# Editing an antibody against a helix-turn-helix regulator

The target was a helix-turn-helix transcriptional regulator from Alphaproteobacteria. Its site spanned helices, strands and connecting loops, mixing small nonpolar side chains with charged ones. The binder was an antibody Fv, with each chain numbered sequentially as shown.

Target sequence: MANKIDTIFAALADPTRRAVVEQLAAGALPVKALAEPHAMALPSFLRHIEVLETAGLVATRKQGRSRMVALKPHALAPVDGWLDSQRSLWEGRLARLEAVARRLEIETNPMPGRDAPAKPRRDPQR

Starting design: VH: EVQLVQSGAEVKKPGDSLKISCKGSGYDFTSLLIGWVRQKPGKGLEWMGIIHPLIEEARYSPSSLGQVSISVDKSISTAYLQWSSLKASDTAMYYCARLGDYDPRKRPPLAFAYWGQGTLVTVSS VL: QSVLTQPPSVSAAPGQKVTISCSGSNSKFRYLGFSWYQQLPETAPKLLIYENNKRPSGIPDRFSGSKSGTSATLGITGLQTGDEADYYCGTFDSGVLSWVFGTGTKVTVL

Computed backbone of the complex, before any changes:
């Protein structure tokens, strides 16, 4: 990881920079091709590329007369790790709340029929 | 037109090193990601990792990390998959595959459009 | 962990239709488009469908794809003996930044 997660989130707080990351998902592109769908002057677009490069999300390389931009394969790993830990935490809390709610329903409403069994968990299967 | 040509079959013993190759032609080799996909005998396809040829950086599946090395030589448009010490469980067909071309103005489809012919690696005592 | 589950096998007579399901166990927002691959005996996989329902050039329209939630379906109409192969779904799982293939389905032409 080249940067702290705060720097990555700050770099991705901009919709243009998020779109650029998506455009680069399959390979490298020349800066001019990458800029084409964005309604701004090239110097302004290049500032976005600089922010992404400084954050360690992209790399640039000169190839002939073109400046090529590439998404680093590991660039988003810290964000993915943080989101996964948050998802696991909240899924655990929701599962506990569901169990409490089901227990309370049984205690106050002694119905013979009950809701369908809880769905399988989304945590890694081992 | 677009072709991925792999090195030939290998018969090895446990503990041997091995490096297999995948040569790309018919396109700008540095412009699109190349992945490696393993298929053990009688089993399905398993993604092992991907490499960005321009910057020579790879990402591995959890099962492949630390077990293999993915690299490229841009000067000859060739990607490699390498083991320092083979195990019998590494017996498999190994495919290289490239993502499809796409309109750079849009989000790319993330599907493997071109495949090498495969390299059979047999590791036995 | 990412698992794309397919039926182990399906079979039908020539001219019939088969469908092959591909079920993901994770959030639908993680899967960035489904693809389908045909693997004829002793050959490399070949892309049939990408982005859920699109066909590459050269793939006949009797192959079709669709997506519903975390599930994808491949349809093959006008089944031919040359369609006897293994079929794999695939996707990019954005939750683990990895490509995932399905467990595979063997299609047998009766």
């Amino acid at each position: 990881m080249a940067n702290k997660i705060d720097t990555i989130f700050a770099a991705l707080a901009d919709p243009t920079r998020r779109a650029v990351v998506e455009q680069l998902a399959a390979g490298a592109l020349p800066v001019k091709a990458l800029a084409e769908p964005h309604a701004m002057a090239l110097p302004s677009f290049l500032r976005h590329i600089e922010v992404l490069e400084t954050a360690g999300l992209v790399a640039t390389r000169k190839q002939g007369r073109s400046r090529m931009v590439a998404l680093k394969p590991h660039a988003l790993a810290p964000v993915d790790g943080w989101l996964d830990s948050q998802r696991s935490l909240w899924e655990g809390r929701l599962a506990r709340l569901e169990a409490v709610a089901r227990r309370l329903e049984i205690e106050t409403n002694p119905m013979p029929g009950r809701d369908a069994p809880a769905k399988p968990r989304r945590d890694p299967q081992r | 037109e677009v072709q991925l040509v792999q090195s030939g079959a290998e018969v090895k013993k446990p503990g041997d090193s091995l490096k297999i190759s995948c040569k790309g032609s018919g396109y700008d080799f540095t412009s699109l990601l190349i992945g490696w996909v393993r298929q053990k005998p009688g089993k399905g396809l398993e993604w092992m990792g991907i490499i960005h040829p321009l910057i020579e950086e790879a990402r591995y599946s959890p099962s492949s990390l630390g077990q293999v090395s993915i690299s490229v030589d841009k000067s000859i448009s060739t990607a490699y998959l390498q083991w320092s010490s083979l195990k019998a469980s590494d017996t498999a067909m190994y495919y290289c595959a490239r993502l499809g071309d796409y309109d750079p103005r849009k989000r790319p489809p993330l599907a493997f459009a071109y495949w090498g012919q495969g390299t059979l690696v047999t590791v036995s005592s | 962990q990412s698992v794309l589950t397919q039926p182990p096998s399906v079979s039908a007579a020539p001219g019939q239709k088969v469908t092959i399901s591909c079920s993901g166990s994770n959030s639908k927002f993680r899967y960035l488009g489904f693809s389908w691959y045909q693997q004829l005996p002793e050959t490399a996989p070949k892309l049939l469908i990408y982005e859920n329902n699109k066909r590459p050039s050269g793939i006949p329209d009797r192959f079709s794809g669709s997506k519903s939630g975390t599930s994808a379906t491949l349809g093959i109409t006008g089944l031919q003996t040359g369609d006897e192969a293994d079929y794999y779904c695939g996707t990019f799982d954005s939750g683990v930044l990895s490509w995932v293939f399905g467990t595979g389905t063997k299609v047998t032409v009766l």

All structures and binding effects described here were inferred by computation, not observed in experiments. Each design was made from, and compared with, the best one so far, called the working design.

## 1. Heavy-chain I55L and L99Q

Heavy-chain Ile55, in CDR-H2, lay against the target's Arg61, Ala70 and Lys72, while Leu99, in CDR-H3, touched its Ala26. For I55L with L99Q, the prediction was much worse binding.

No reliable pose emerged, and the starting design was kept. A polar glutamine may have suited the methyl group of Ala26 poorly, but this pair could not separate the two edits.

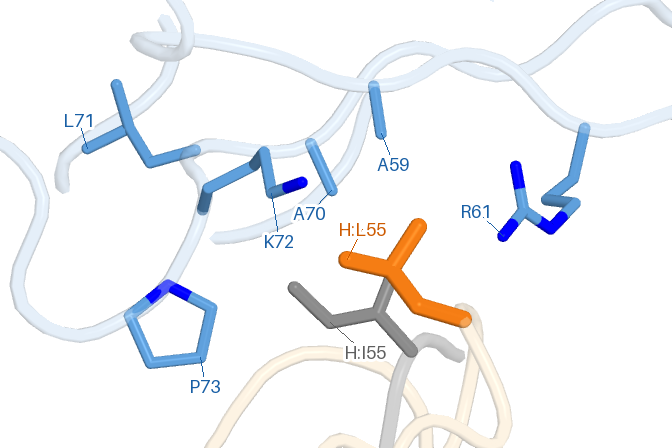
Heavy-chain I55L near the target's Arg61, Ala70 and Lys72, with the old side chain gray, the new one orange and target residues blue. Only one of the repeated predictions is pictured each time, with dashes for its possible hydrogen bonds; a bond that most other predictions lack is treated as absent in the text.

## 2. Heavy-chain L32F and L33M

Both heavy-chain leucines, in CDR-H1, rested on the target's Ala26, and Leu33 also hydrogen-bonded to it, backbone to backbone. The L32F/L33M variant's engagement with the target likely faded sharply.

Its placement was uncertain, and the edits were dropped. Both replacements were hydrophobic, so shape may have mattered: a broader ring or longer chain could have disturbed the close backbone approach.

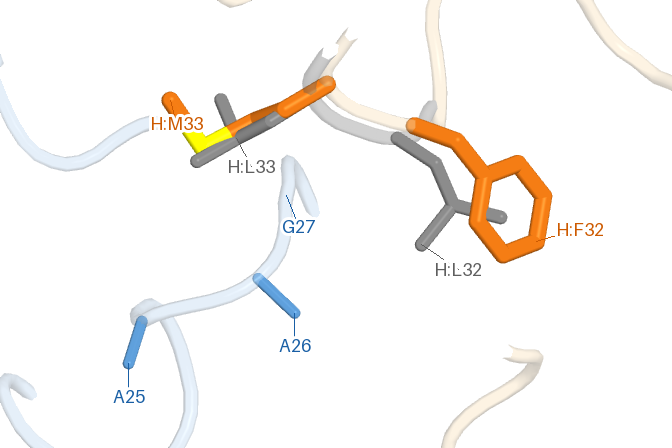
Heavy-chain L32F and L33M, laid onto the earlier pose, beside the target's Ala25, Ala26 and Gly27.

## 3. Heavy-chain R59P and Y102D

Heavy-chain Arg59 touched the target's Pro73 and His74. Heavy-chain Tyr102 covered the target's Ala26 and hydrogen-bonded to the backbone of its Gln23. Following R59P and Y102D, the binder was expected to bind far less tightly.

No dependable pose was found, and neither edit was kept. Proline restricts the backbone, while aspartate replaces a ring with a short, charged group, so either could have been costly.

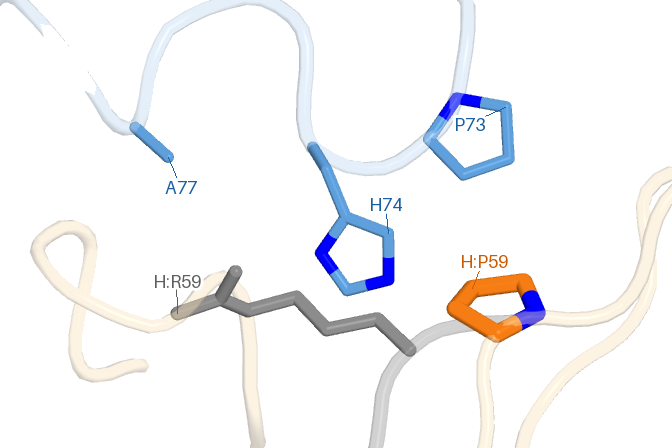
Heavy-chain R59P near the target's Pro73 and His74.

## 4. Heavy-chain R107P

Heavy-chain Arg107, in CDR-H3, leaned against the target's Glu22. In terms of binding, R107P presumably made the binder inferior to the working design.

The proline only grazed Glu22 and was discarded. Arginine's reach and positive charge may have suited this acidic neighbor, although proline could also have altered the loop's shape.

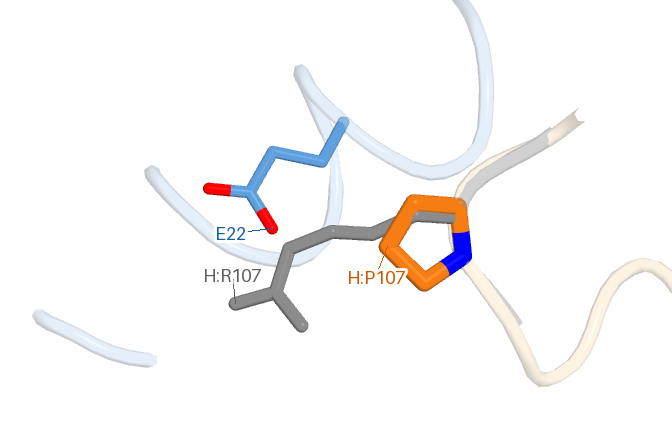
Heavy-chain R107P beside the target's Glu22.

## 5. Heavy-chain L99I and R105F

Heavy-chain Leu99 contacted the target's Ala26, and heavy-chain Arg105 its Pro37. The predicted effect of L99I and R105F on affinity was strongly detrimental.

The complex could not be modelled with confidence, and both edits were dropped. Isoleucine branches nearer the backbone than leucine and may have fitted poorly, but losing the flexible, charged arginine could equally have been responsible.

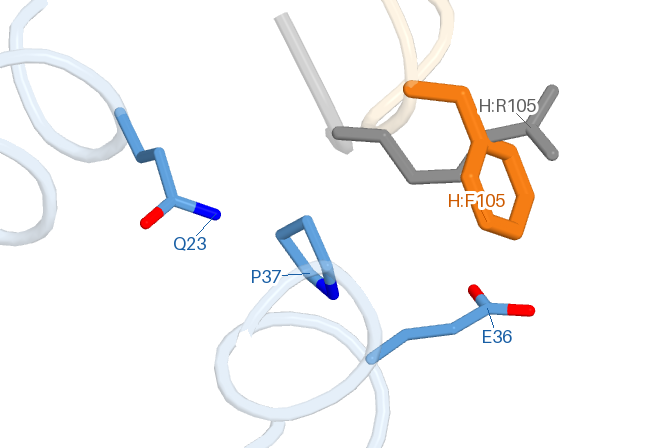
Heavy-chain R105F, laid onto the earlier pose, near the target's Gln23, Glu36 and Pro37.

## 6. Heavy-chain H52N

The ring of heavy-chain His52 sat against the target's Gly27, Ala28 and Ala70. With H52N in place, the binder appeared, by computation, to underperform the working design.

The pose shifted, leaving the asparagine just brushing the target's Ala70 and Leu71. Heavy-chain Leu33 gained contact with the target's Gly27, and heavy-chain Glu57 formed a salt bridge with its Lys72. With both gains and losses, the contacts offered no clear explanation. The edit was not kept.

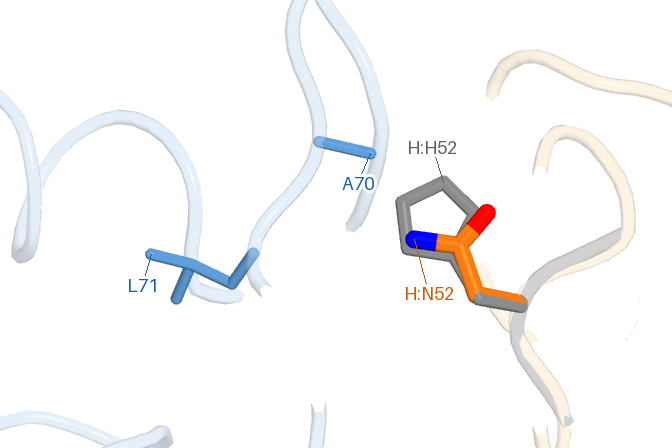
Heavy-chain H52N near the target's Ala70 and Leu71, with the old binder laid onto the new pose.

## 7. Heavy-chain L54V

Heavy-chain Leu54 nestled among the target's Ala28, Arg61 and Met68. For L54V, the forecast was a steep fall in binding.

No trustworthy pose remained, so leucine stayed. Valine is also nonpolar, but shorter and branched closer to the backbone, suggesting that this patch required a particular shape as well as hydrophobicity.

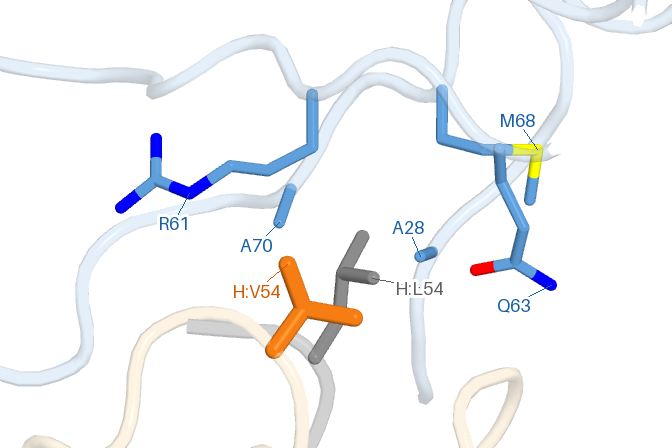
Heavy-chain L54V, laid onto the earlier pose, among the target's Ala28, Arg61 and Met68.

## 8. Heavy-chain R107D and light-chain G95R

Heavy-chain Arg107 touched the target's Glu22, while light-chain Gly95, in CDR-L3, skimmed its Asp80. The R107D/G95R variant's hold on the target likely weakened greatly.

The pose was unresolved, and both edits were dropped. Aspartate could have repelled Glu22. An arginine near Asp80 offered complementary charge, but may have crowded a loop position previously held by glycine.

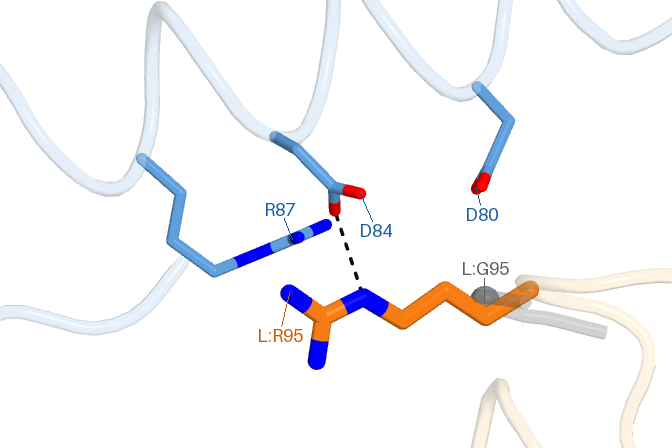
Light-chain G95R near the target's Asp80, Asp84 and Arg87.

## 9. Heavy-chain G100A and light-chain L97Q

Heavy-chain Gly100 had no consistent target contact, and light-chain Leu97 lay against the target's Leu76. Following G100A and L97Q, the binder was predicted to bind more tightly.

Heavy-chain Ala100 likewise made no stable contact, light-chain Gln97 only grazed the target's Asp80, and heavy-chain Arg59 lost its packing on the target's Pro73. These contacts did not explain the gain. Alanine might have steadied CDR-H3, but neither edit was tested alone. Both entered the working design.

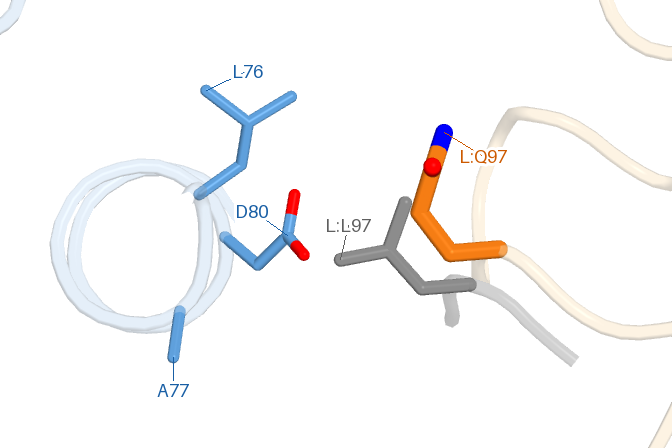
Light-chain L97Q near the target's Leu76, Ala77 and Asp80.

## 10. Heavy-chain H52T and I55L

Heavy-chain His52 contacted the target's Gly27, Ala28 and Ala70, and heavy-chain Ile55 its Arg61, Ala70 and Lys72. For binding, H52T with I55L presumably made the binder superior to the working design.

Thr52 lightly touched the target's Ala70, Leu71 and Pro73. Leu55 kept isoleucine's partners and also reached the target's Ala59, while heavy-chain Glu57 formed a salt bridge with its Lys72. Together, the edits may have seated CDR-H2 better against the strands. The bridge alone seemed insufficient, since design 6 also had it. Both edits were carried forward, and leucine's acceptance here cast suspicion on L99Q in design 1.

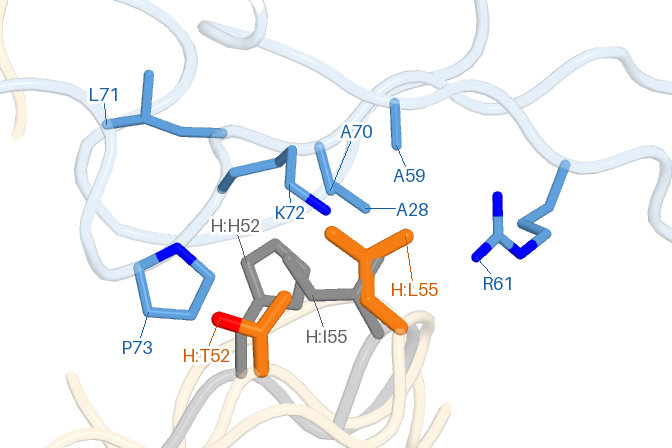
Heavy-chain H52T and I55L near the target's Ala59, Arg61, Ala70 and Lys72.

## 11. Heavy-chain T52H and L54F

Heavy-chain Thr52 was in light contact with the target's Ala70, Leu71 and Pro73, while heavy-chain Leu54 sat on its Ala28, Arg61 and Met68. The computed effect of T52H and L54F on affinity was detrimental.

Histidine regained its old contacts, and phenylalanine kept leucine's while adding a backbone hydrogen bond to Arg61. However, heavy-chain Asp28 and Thr30 lost their hydrogen bonds to the target's Gln63, heavy-chain Leu33 left its Gly27, and heavy-chain Lys74 approached the similarly charged Arg61. The added bulk may have displaced CDR-H1. Neither edit was kept.

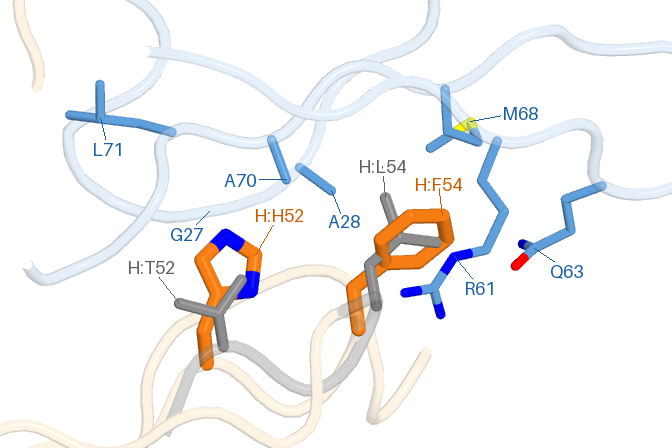
Heavy-chain T52H and L54F near the target's Ala28, Arg61, Gln63 and Met68.

## 12. Heavy-chain L54W and light-chain S94R

Heavy-chain Leu54 occupied the patch formed by the target's Ala28, Arg61 and Met68, whereas light-chain Ser94 had no regular partner. With L54W and S94R in place, the modelled binder appeared to fall far short of the working design.

No convincing pose emerged, and the pair was discarded. Tryptophan was plausibly too large for the patch, though the arginine could also have contributed.

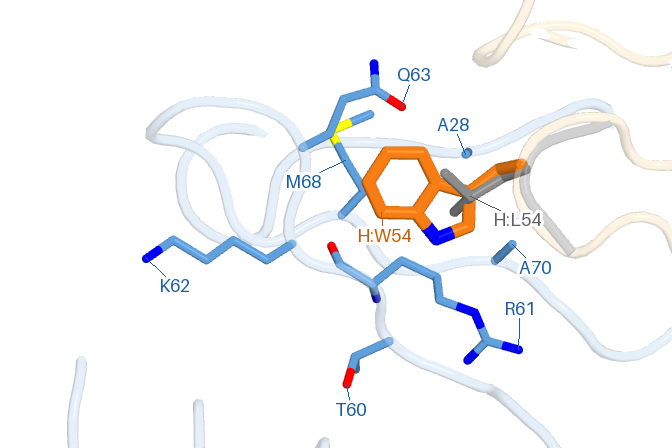
Heavy-chain L54W, laid onto the earlier pose, near the target's Ala28, Arg61 and Met68.

## 13. Heavy-chain L54F and A58T

Heavy-chain Leu54 touched the target's Ala28, Arg61 and Met68, and the backbone of heavy-chain Ala58 hydrogen-bonded to its His74. For L54F with A58T, binding was predicted to worsen greatly.

Thr58 preserved that bond. Phe54 kept leucine's contacts, reached the target's Gln63 and made a backbone hydrogen bond to Arg61. Yet heavy-chain Leu55 lost Arg61, and the salt bridge from heavy-chain Glu57 to the target's Lys72 broke. As in design 11, the ring may have gained contacts at its neighbors' expense, although it was never tested alone. Both edits were dropped.

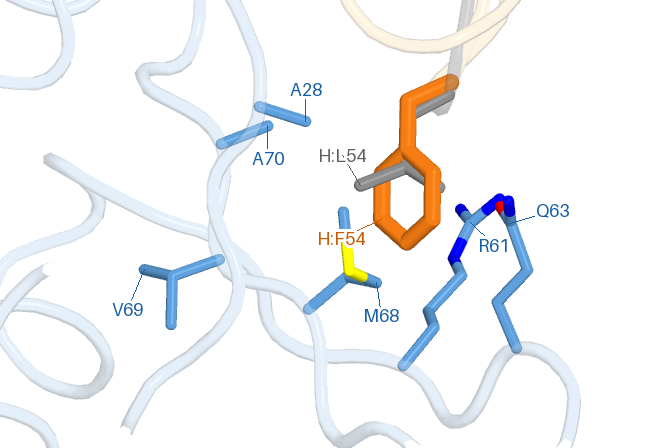
Heavy-chain L54F among the target's Ala28, Arg61, Gln63 and Met68.

## 14. Light-chain F92Q

Light-chain Phe92, in CDR-L3, made no lasting contact with the target. The F92Q variant's engagement with the target likely intensified.

The glutamine made none either, but its light-chain neighbors gained some. Gly95 hydrogen-bonded through its backbone to the target's Asp80, Val96 settled on the target's Leu76, and Gln97 hydrogen-bonded to the backbone of the target's Ala25. Replacing the ring probably let the loop settle closer. The edit joined the working design.

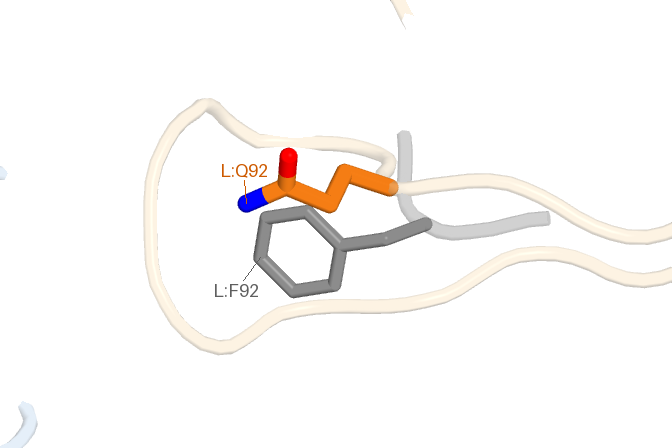
Light-chain F92Q, with no target residue near enough to be drawn.

## 15. Heavy-chain S31N and E57S

Heavy-chain Ser31 shared a backbone hydrogen bond with the target's Ala28. Heavy-chain Glu57 paired with the target's Lys72 and touched its Pro73. Following S31N and E57S, the binder was expected to bind less tightly.

Asn31 retained the backbone bond, and Ser57 still touched Pro73, but the salt bridge vanished. Heavy-chain Leu32 lost the target's Ala26, while heavy-chain Tyr102 gained its Leu29. The missing charge pair was a plausible, unisolated cause. Neither edit was kept.

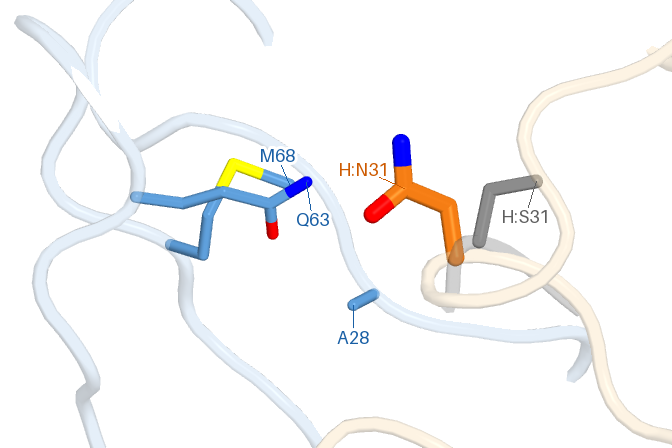
Heavy-chain S31N near the target's Ala28, Gln63 and Met68.

## 16. Heavy-chain T30N

Heavy-chain Thr30 hydrogen-bonded to the target's Gln63. In binding terms, T30N presumably left the binder on par with the working design.

Asparagine preserved the bond and added some packing on Gln63, suggesting that either small polar side chain could serve. The working design stayed unchanged.

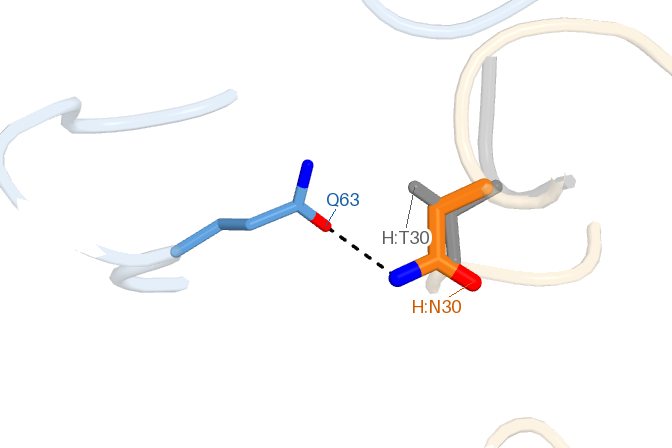
Heavy-chain T30N beside the target's Gln63.

## 17. Heavy-chain P104V

Heavy-chain Pro104 rested on the target's Leu29 and made a backbone hydrogen bond to its Gln23. Essentially no effect on affinity was expected from P104V.

Valine kept the Leu29 contact without the hydrogen bond, so compact nonpolar packing may have mattered more here. The edit was not adopted.

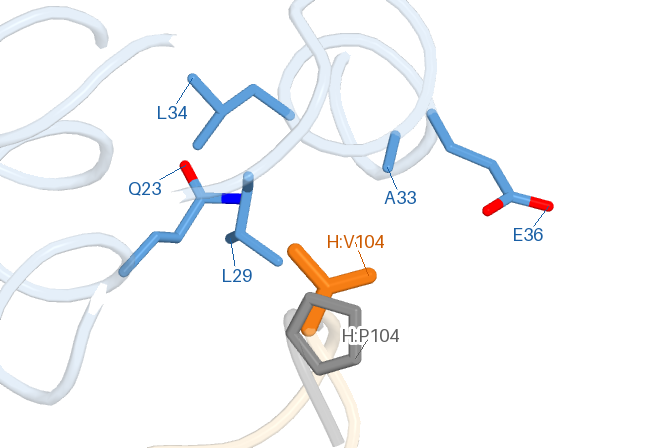
Heavy-chain P104V near the target's Gln23 and Leu29.

## What the target wanted from a binder

Design 14 was the best overall, carrying heavy-chain H52T, I55L and G100A with light-chain F92Q and L97Q. It had a confidently modelled interface and was predicted to bind far better than the start.

Final design: VH: EVQLVQSGAEVKKPGDSLKISCKGSGYDFTSLLIGWVRQKPGKGLEWMGIITPLLEEARYSPSSLGQVSISVDKSISTAYLQWSSLKASDTAMYYCARLADYDPRKRPPLAFAYWGQGTLVTVSS VL: QSVLTQPPSVSAAPGQKVTISCSGSNSKFRYLGFSWYQQLPETAPKLLIYENNKRPSGIPDRFSGSKSGTSATLGITGLQTGDEADYYCGTQDSGVQSWVFGTGTKVTVL

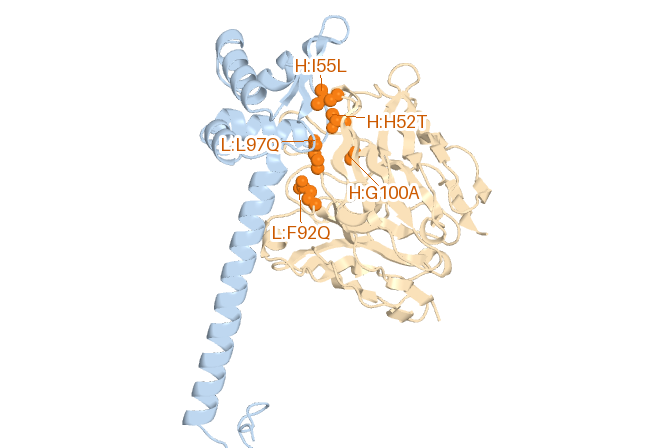
The final complex, with the target pale blue, the binder pale orange and side chains differing from the start as orange spheres.

The predictions favored a close fit around the target's Ala25 to Ala28. Heavy-chain Leu32, Leu33, Leu99, Tyr102 and Leu110 enclosed Ala26, with backbone bonds from heavy-chain positions 31 and 33 securing that loop. Against the strands, they favored leucines at heavy-chain 54 and 55, accompanied by threonine at 52 and an acidic residue at 57 facing the target's Lys72. Heavy-chain 30 accepted threonine or asparagine, and 104 proline or valine.

In the light chain, the predictions favored glutamine over phenylalanine at 92, apparently allowing Gly95, Val96 and Gln97 to reach the target's Asp80, Leu76 and Ala25.

They argued against valine at heavy-chain 54, asparagine at 52 and proline at 107. On the less direct evidence of paired edits, they also discouraged aromatic rings at heavy-chain 54, aspartate facing the target's Glu22, and changes to the residues enclosing its Ala26.